The binder covered a largely nonpolar surface of a putative transposase, a YhgA-like domain-containing protein from Sorangium cellulosum. This surface was formed mainly by helices from both ends of the target chain, with strands between them. All structures and effects described here were predicted by modelling, and none was checked by experiment.

Target: MPKSPRKRALSSPHDALFQWTFSQREHAVGLLKAALPPPLVAAVRWGTLRVEKGSFVDRALRSRHSDLVLSARIGEGRVYVYVIVEQQRDVEALMVFRMGLYMMRLWEQLVREQPGLKKLPPVMPVLVHHSDTGWTAARAFEDIVAIDGPARAALLPHTPRFELRLIDVSGGRAGDLVEQALTALG

Starting binder: MKELLEKILETLKELPGPEDPEKVFERFMGVLEATIDKFIVAASGDNLYVYDKKTGKYYLYNAETQELKEYPSLESAPEDMRKELEEAIKEEEQ

In silico complex, binder last:
Amino acid sequence: MPKSPRKRALSSPHDALFQWTFSQREHAVGLLKAALPPPLVAAVRWGTLRVEKGSFVDRALRSRHSDLVLSARIGEGRVYVYVIVEQQRDVEALMVFRMGLYMMRLWEQLVREQPGLKKLPPVMPVLVHHSDTGWTAARAFEDIVAIDGPARAALLPHTPRFELRLIDVSGGRAGDLVEQALTALG
Amino acid sequence: MKELLEKILETLKELPGPEDPEKVFERFMGVLEATIDKFIVAASGDNLYVYDKKTGKYYLYNAETQELKEYPSLESAPEDMRKELEEAIKEEEQ
Repeated sequence: MPKSPRKRALSSPHDALFQWTFSQREHAVGLLKAALPPPLVAAVRWGTLRVEKGSFVDRALRSRHSDLVLSARIGEGRVYVYVIVEQQRDVEALMVFRMGLYMMRLWEQLVREQPGLKKLPPVMPVLVHHSDTGWTAARAFEDIVAIDGPARAALLPHTPRFELRLIDVSGGRAGDLVEQALTALG
Repeated sequence: MKELLEKILETLKELPGPEDPEKVFERFMGVLEATIDKFIVAASGDNLYVYDKKTGKYYLYNAETQELKEYPSLESAPEDMRKELEEAIKEEEQ
């Protein structure tokens, strides 16, 4: 049935490189512009971009993937972006479920830390996936819930629904950089 | 390996804006693959701490100043660098 994650996308030491790199403001901006749909990119007030620290991402969430929480103002509120970066050859079938857990934990922390919050801010779930085969699993939460069949119309309104934003990177510059680096070492 | 590290740091400094947004992650993942077997990495604030497993040398890179400093041993390195790299090396040995 649903499987637990088989391995982390990045080891603990290499998570440091990810966090260090994208905690730099100019790279955080680049990451979000790459990750978000163009209408959202146009709506964000980029001067308000914030790399969120551990108050929104507890240790249980961080121990499973290399992750980063970013936020910026949009209109009168803030949008949060939860980014998971993984490097694995196997596609995790229940990654959408895992992303849902992380989104709920972030909202839980926001509610706890902001007494009087009247509405939850939007959270954009972003998965950055790098493999030779590309991403082949579900992107929508309702597609991993067993509601197919004659009862679908009755079950769907009671089923959580969201889609993850997928950045599926493969080939190209990654291969060039590795080959160039190895050649330079001779 | 200092030359590889310098290329990695230059690549990370030049991670682009939105001309080719999907390539940002592709470039980062390539840097990660280049480091996974060659360096042990830790970080604190603006500082990136690097141990070169082949040469045994230690490096401190600061994102704000963009200066790369070399240390021949952890005993000669700043305390925060020593603490973070010792922990990262210990984890690698498991």

Mutated residues belong to the binder, and the residues they touch to the target. Each design was built on and compared with the best so far, called the reference.

## Design 1

Serine was put in place of Leu9, which grazed target Trp20, and leucine in place of Ile36, which had no steady contact. Predicted affinity was essentially unchanged, and the starting binder remained the reference. Leu36 met Pro13 and His14, and Ser9 brushed His27. The pose shifted and binder Leu12 lost its backbone hydrogen bond to His27, so gains and losses may have cancelled.

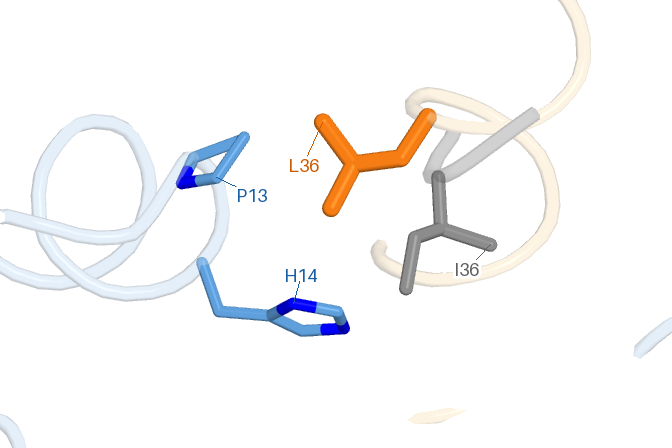
Leucine in place of Ile36 near Pro13 and His14, with the old side chain gray, the new orange and target residues blue. Each close-up shows one of several predicted models, with close polar atoms joined by dashes; a bond that most other predictions lack is treated as absent in the text.

## Design 2

Asparagine in place of Met29 came with isoleucine in place of Leu48. Met29 had touched target Val85, Gln87 and His130, and Leu48 had touched Leu17 and Trp20. The design was predicted to bind far worse and was dropped. No reliable pose emerged. Short, polar asparagine may have lacked methionine's reach, or isoleucine may have fitted its strand position poorly.

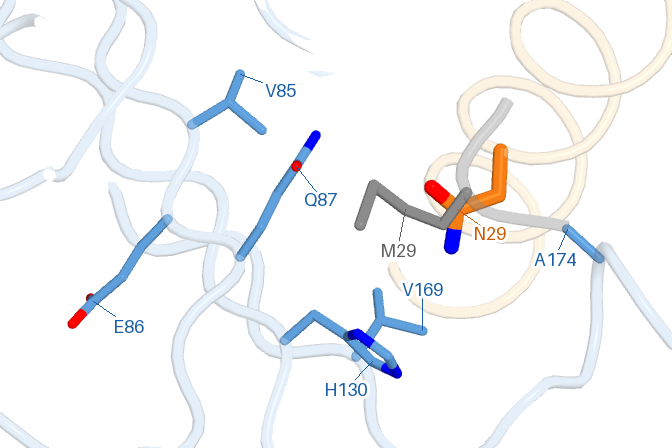
Asparagine in place of Met29, with target Val85, Gln87 and His130.

## Design 3

This design had isoleucine in place of Val24, phenylalanine in place of Glu26 and isoleucine in place of Lys38. Val24 had made no steady contact, Glu26 lay against target Val169 and Ala174, and Lys38 against Leu185. Predicted affinity rose, making this the reference. Ile24 reached target Phe22 and Gly30, Phe26 met Leu177 and Gln180, and Ile38 had no lasting partner. Added nonpolar contact plausibly helped, though no mutation was isolated.

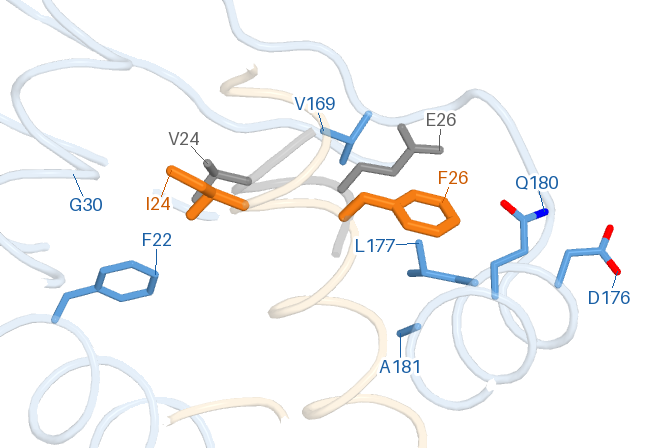
Isoleucine in place of Val24 and phenylalanine in place of Glu26, with target Phe22, Gly30, Leu177 and Gln180.

## Design 4

Isoleucine was introduced in place of both Leu12, whose backbone bonded to target His27, and Glu33, which hydrogen-bonded to Gln87 and touched Val178. The pair was predicted to be beneficial and was carried forward. Ile12 kept the backbone bond and added Trp20 and Thr21, while Ile33 nestled among Gln87, His130, Ala174, Leu177 and Val178. Broader packing may have outweighed the lost hydrogen bond.

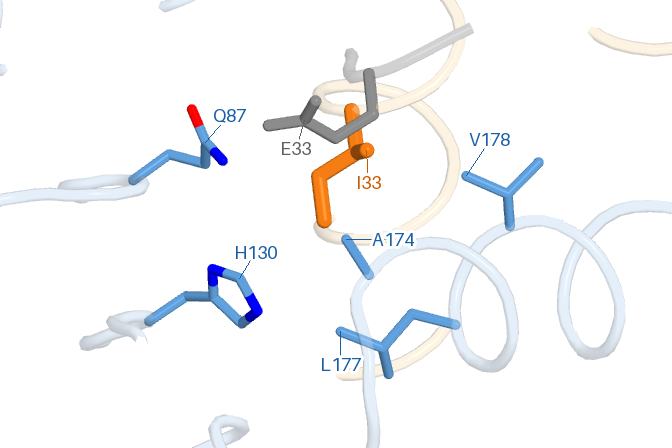
Isoleucine in place of Glu33, among target Gln87, His130, Ala174, Leu177 and Val178.

## Design 5

Tryptophan went in place of Ile8, which touched target Leu182, and glutamine in place of Leu48, the neighbor of Leu17 and Trp20. Predicted affinity fell sharply, and the reference stood. The binder could not be placed with confidence. Tryptophan may have been too bulky, or glutamine a poor substitute for leucine's shape and nonpolar surface.

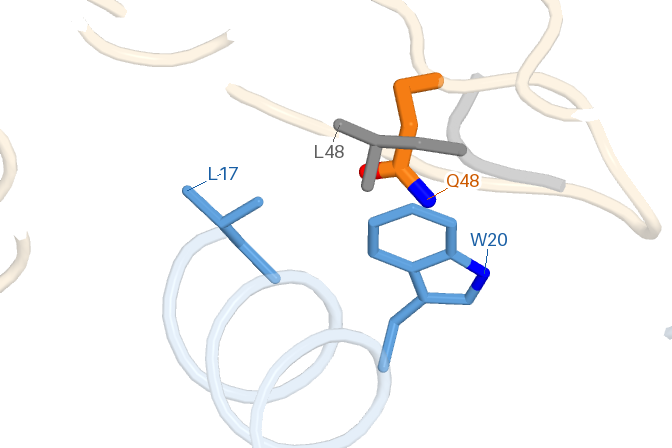
Glutamine in place of Leu48, with target Leu17 and Trp20.

## Design 6

The mutations were phenylalanine in place of Thr35, which skimmed target Leu17, and threonine in place of Ala63, which touched Trp20. Together they were predicted to be strongly deleterious and were discarded. Phe35 met Leu17 and Thr63 kept Trp20, but the pose moved, separating binder Ile24 from Phe22 and Gly30, and binder Thr11 from Ala181. The extra bulk may have displaced the binder.

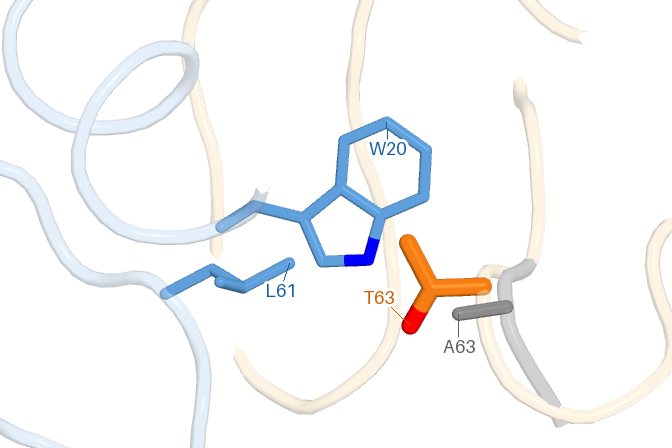
Threonine in place of Ala63 near target Trp20, with the old binder laid onto the new pose.

## Design 7

Leucine in place of Phe25 accompanied isoleucine in place of Met29. Phe25 had sat among target Leu31, Ala34, Val128 and Ile167, and Met29 against Gln87, His130, Val169 and Leu177. Binding was predicted to be much worse, so neither was kept. The pose was uncertain. Both replacements were nonpolar, suggesting that size or shape mattered at one or both sites.

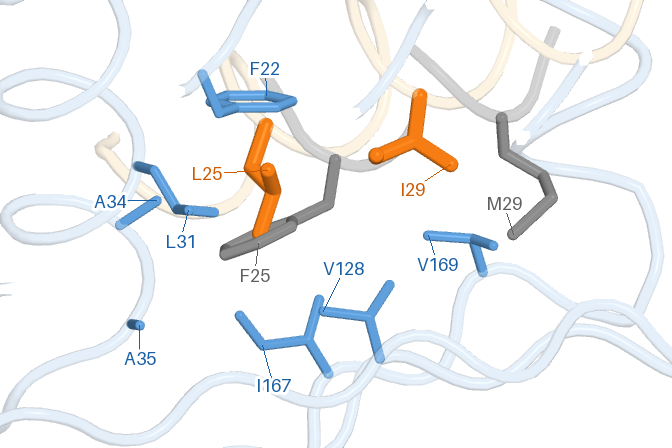
Leucine in place of Phe25 and isoleucine in place of Met29, with target Leu31, Ala34, Val128, Ile167 and Val169.

## Design 8

Valine was used in place of Ile12 and Ile24, and alanine in place of Gly30. Ile12 had contacted target Trp20, Thr21 and His27, and Ile24 target Phe22 and Gly30; the binder's Gly30 only brushed Leu177, Val178 and Ala181. Predicted affinity fell steeply, and the design was set aside. No dependable complex was modelled. The shorter valines may have left gaps, or alanine may have crowded a close approach.

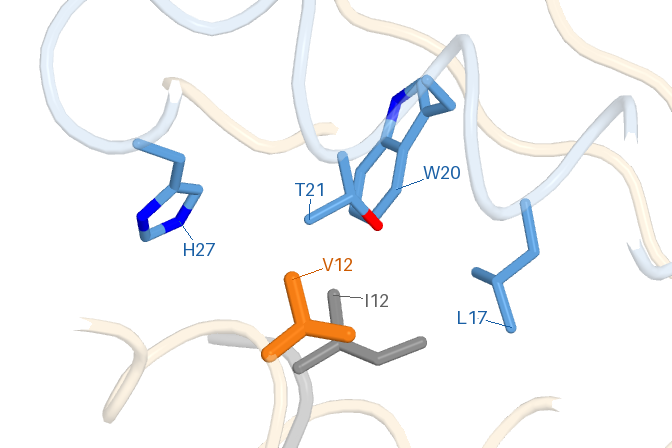
Valine in place of Ile12, with target Leu17, Trp20, Thr21 and His27.

## Design 9

Proline was put in place of Ala43, a strand residue touching target Trp20, and valine in place of Ala88, which had no steady contact. This design was predicted to bind far worse and was not retained. Pro43 touched Ala16 and Trp20 and Val88 stayed clear, while binder Ile33 lost Gln87 and Leu177. Proline, lacking a backbone NH, may have disturbed the strand.

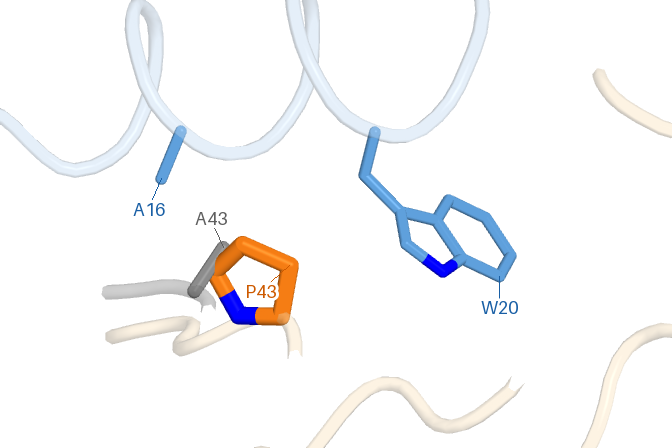
Proline in place of Ala43, beside target Ala16 and Trp20.

## Design 10

Glutamate went in place of both Phe26, then touching target Val169 and Leu177, and Ile36, then touching His14. Predicted affinity rose, and this became the reference. Glu26, the starting residue restored, kept only Val169, Glu36 stayed against His14, and binder Ile33 lost Leu177. The contacts did not explain the gain.

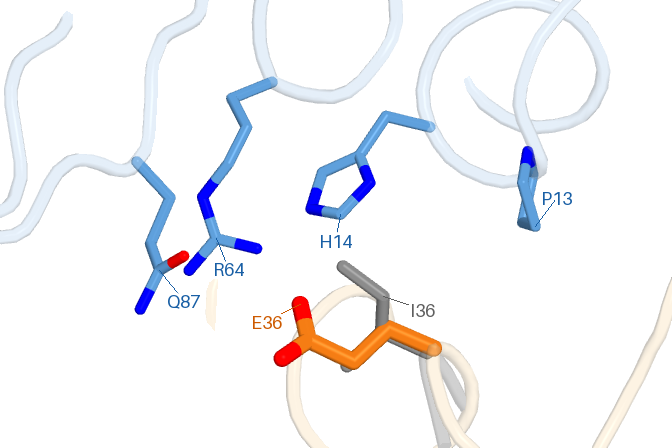
Glutamate in place of Ile36, with target Pro13, His14, Arg64 and Gln87.

## Design 11

Phenylalanine returned in place of Glu26, which touched target Val169, along with alanine in place of Leu32, which touched His14. The combination was predicted to be deleterious and was dropped. Phe26 met Leu177 and Gln180, Ala32 touched Pro13 instead of His14, and binder Phe25 lost Ala34. Shortening Leu32 may have loosened the packing, but its effect could not be separated from that of Phe26.

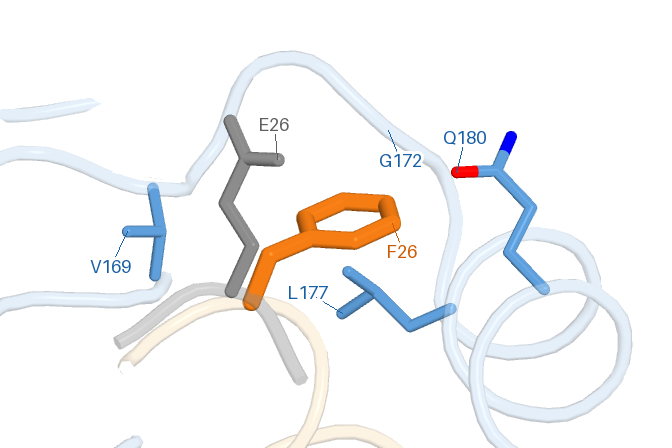
Phenylalanine in place of Glu26, with target Val169, Leu177 and Gln180.

## Design 12

Valine in place of Met29, which touched target Gln87, His130, Val169 and Leu177, was paired with lysine in place of the binder's Glu87, which lacked steady contacts. Predicted affinity fell greatly, leaving the reference unchanged. No convincing pose was found. As in designs 2 and 7, losing methionine's long, flexible chain was a likely cause.

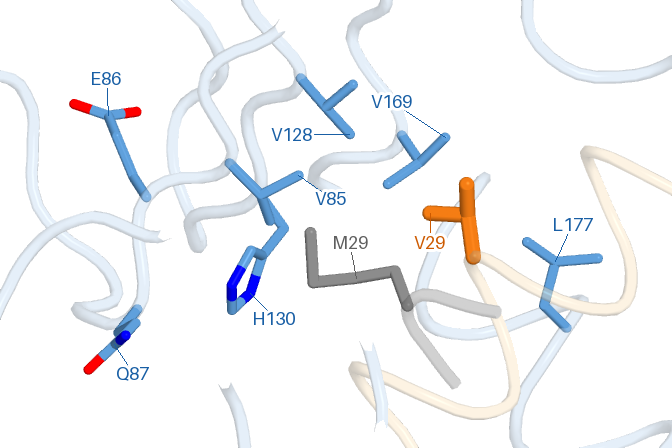
Valine in place of Met29, with target Gln87, His130, Val169 and Leu177.

## Design 13

This design carried asparagine in place of Glu36, next to target His14, and arginine in place of Tyr61, next to Trp20. The pair was predicted to be neutral and was not adopted. Asn36 hydrogen-bonded to His14 and Gln87, and Arg61 kept Trp20, but binder Met29 lost Gln87. The new bonds may merely have replaced bonds to water.

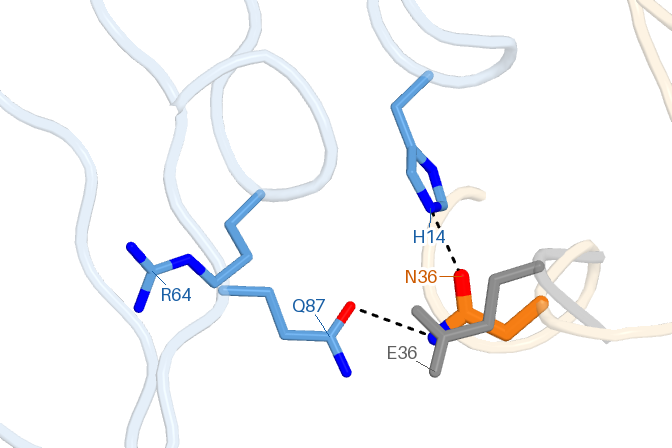
Asparagine in place of Glu36, with target His14, Arg64 and Gln87.

## Design 14

Glutamate was tried in place of Lys23, which had no steady contact, with lysine in place of Tyr61, which touched target Trp20. The design was predicted to bind worse, and the reference held. Glu23 formed a salt bridge with Arg173 and Lys61 stayed against Trp20. However, the pose shifted, parting binder Thr11 from Ala181 and binder Ile33 from Ala174, losses that may have outweighed the salt bridge.

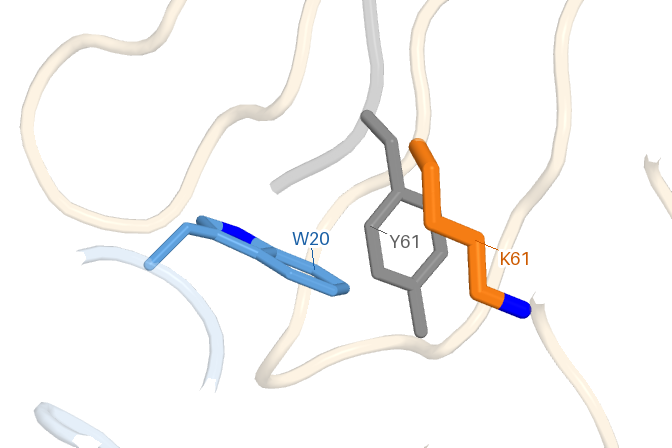
Lysine in place of Tyr61, beside target Trp20.

## Design 15

Glutamate went in place of the binder's Gly30, which lightly touched target Leu177, Val178 and Ala181, and glycine in place of Glu84, which had no steady contact. Predicted affinity fell markedly, and both were rejected. The binder's position was left uncertain. Position 30 may have had no room for a side chain, as design 8 also suggested, or Gly84 may have weakened its helix.

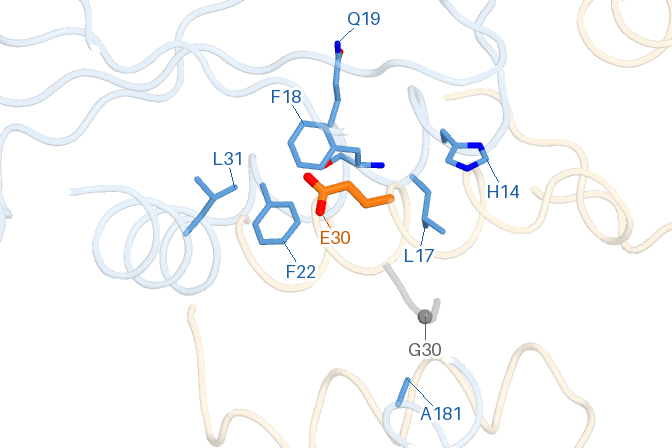
Glutamate in place of Gly30, laid onto the earlier design's pose, with target Leu17, Phe18, Phe22 and Ala181.

## The final binder

Design 10 was the best overall, with a confidently modelled interface, and was predicted to bind far better than the start. It differed from the start at Ile12, Ile24, Ile33, Glu36 and Ile38.

Final binder: MKELLEKILETIKELPGPEDPEKIFERFMGVLIATEDIFIVAASGDNLYVYDKKTGKYYLYNAETQELKEYPSLESAPEDMRKELEEAIKEEEQ

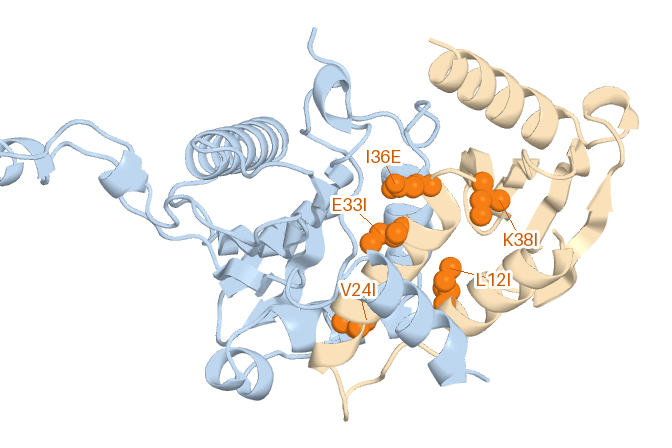
The final complex, with the target pale blue, the binder pale orange and side chains that differ from the start as orange spheres.

## What the target wants

The predictions favored close nonpolar packing along the binder's second helix, although mutations always came in groups and individual roles remain inferences. That helix presented aromatic Phe25 to target Leu31, Val128 and Ile167, and the never-mutated Phe28 to Leu17, Phe18, Thr21 and Phe22. Flexible Met29 and branched Ile33 lay against Gln87 and His130, Ile24 against Phe22, and Leu32 against His14. Elsewhere in the binder, Ile12, Leu48 and the small Ala43 and Ala63 gathered around target Trp20, while Ile8 met Leu182.

Position 36 accepted polar side chains, and the preference at 26 remained unsettled. The predictions argued against replacing Met29 or Leu48, adding a side chain at 30, putting proline at 43 or adding bulk at both 35 and 63. Designs that gained side-chain hydrogen bonds or a salt bridge while losing packing showed no predicted benefit.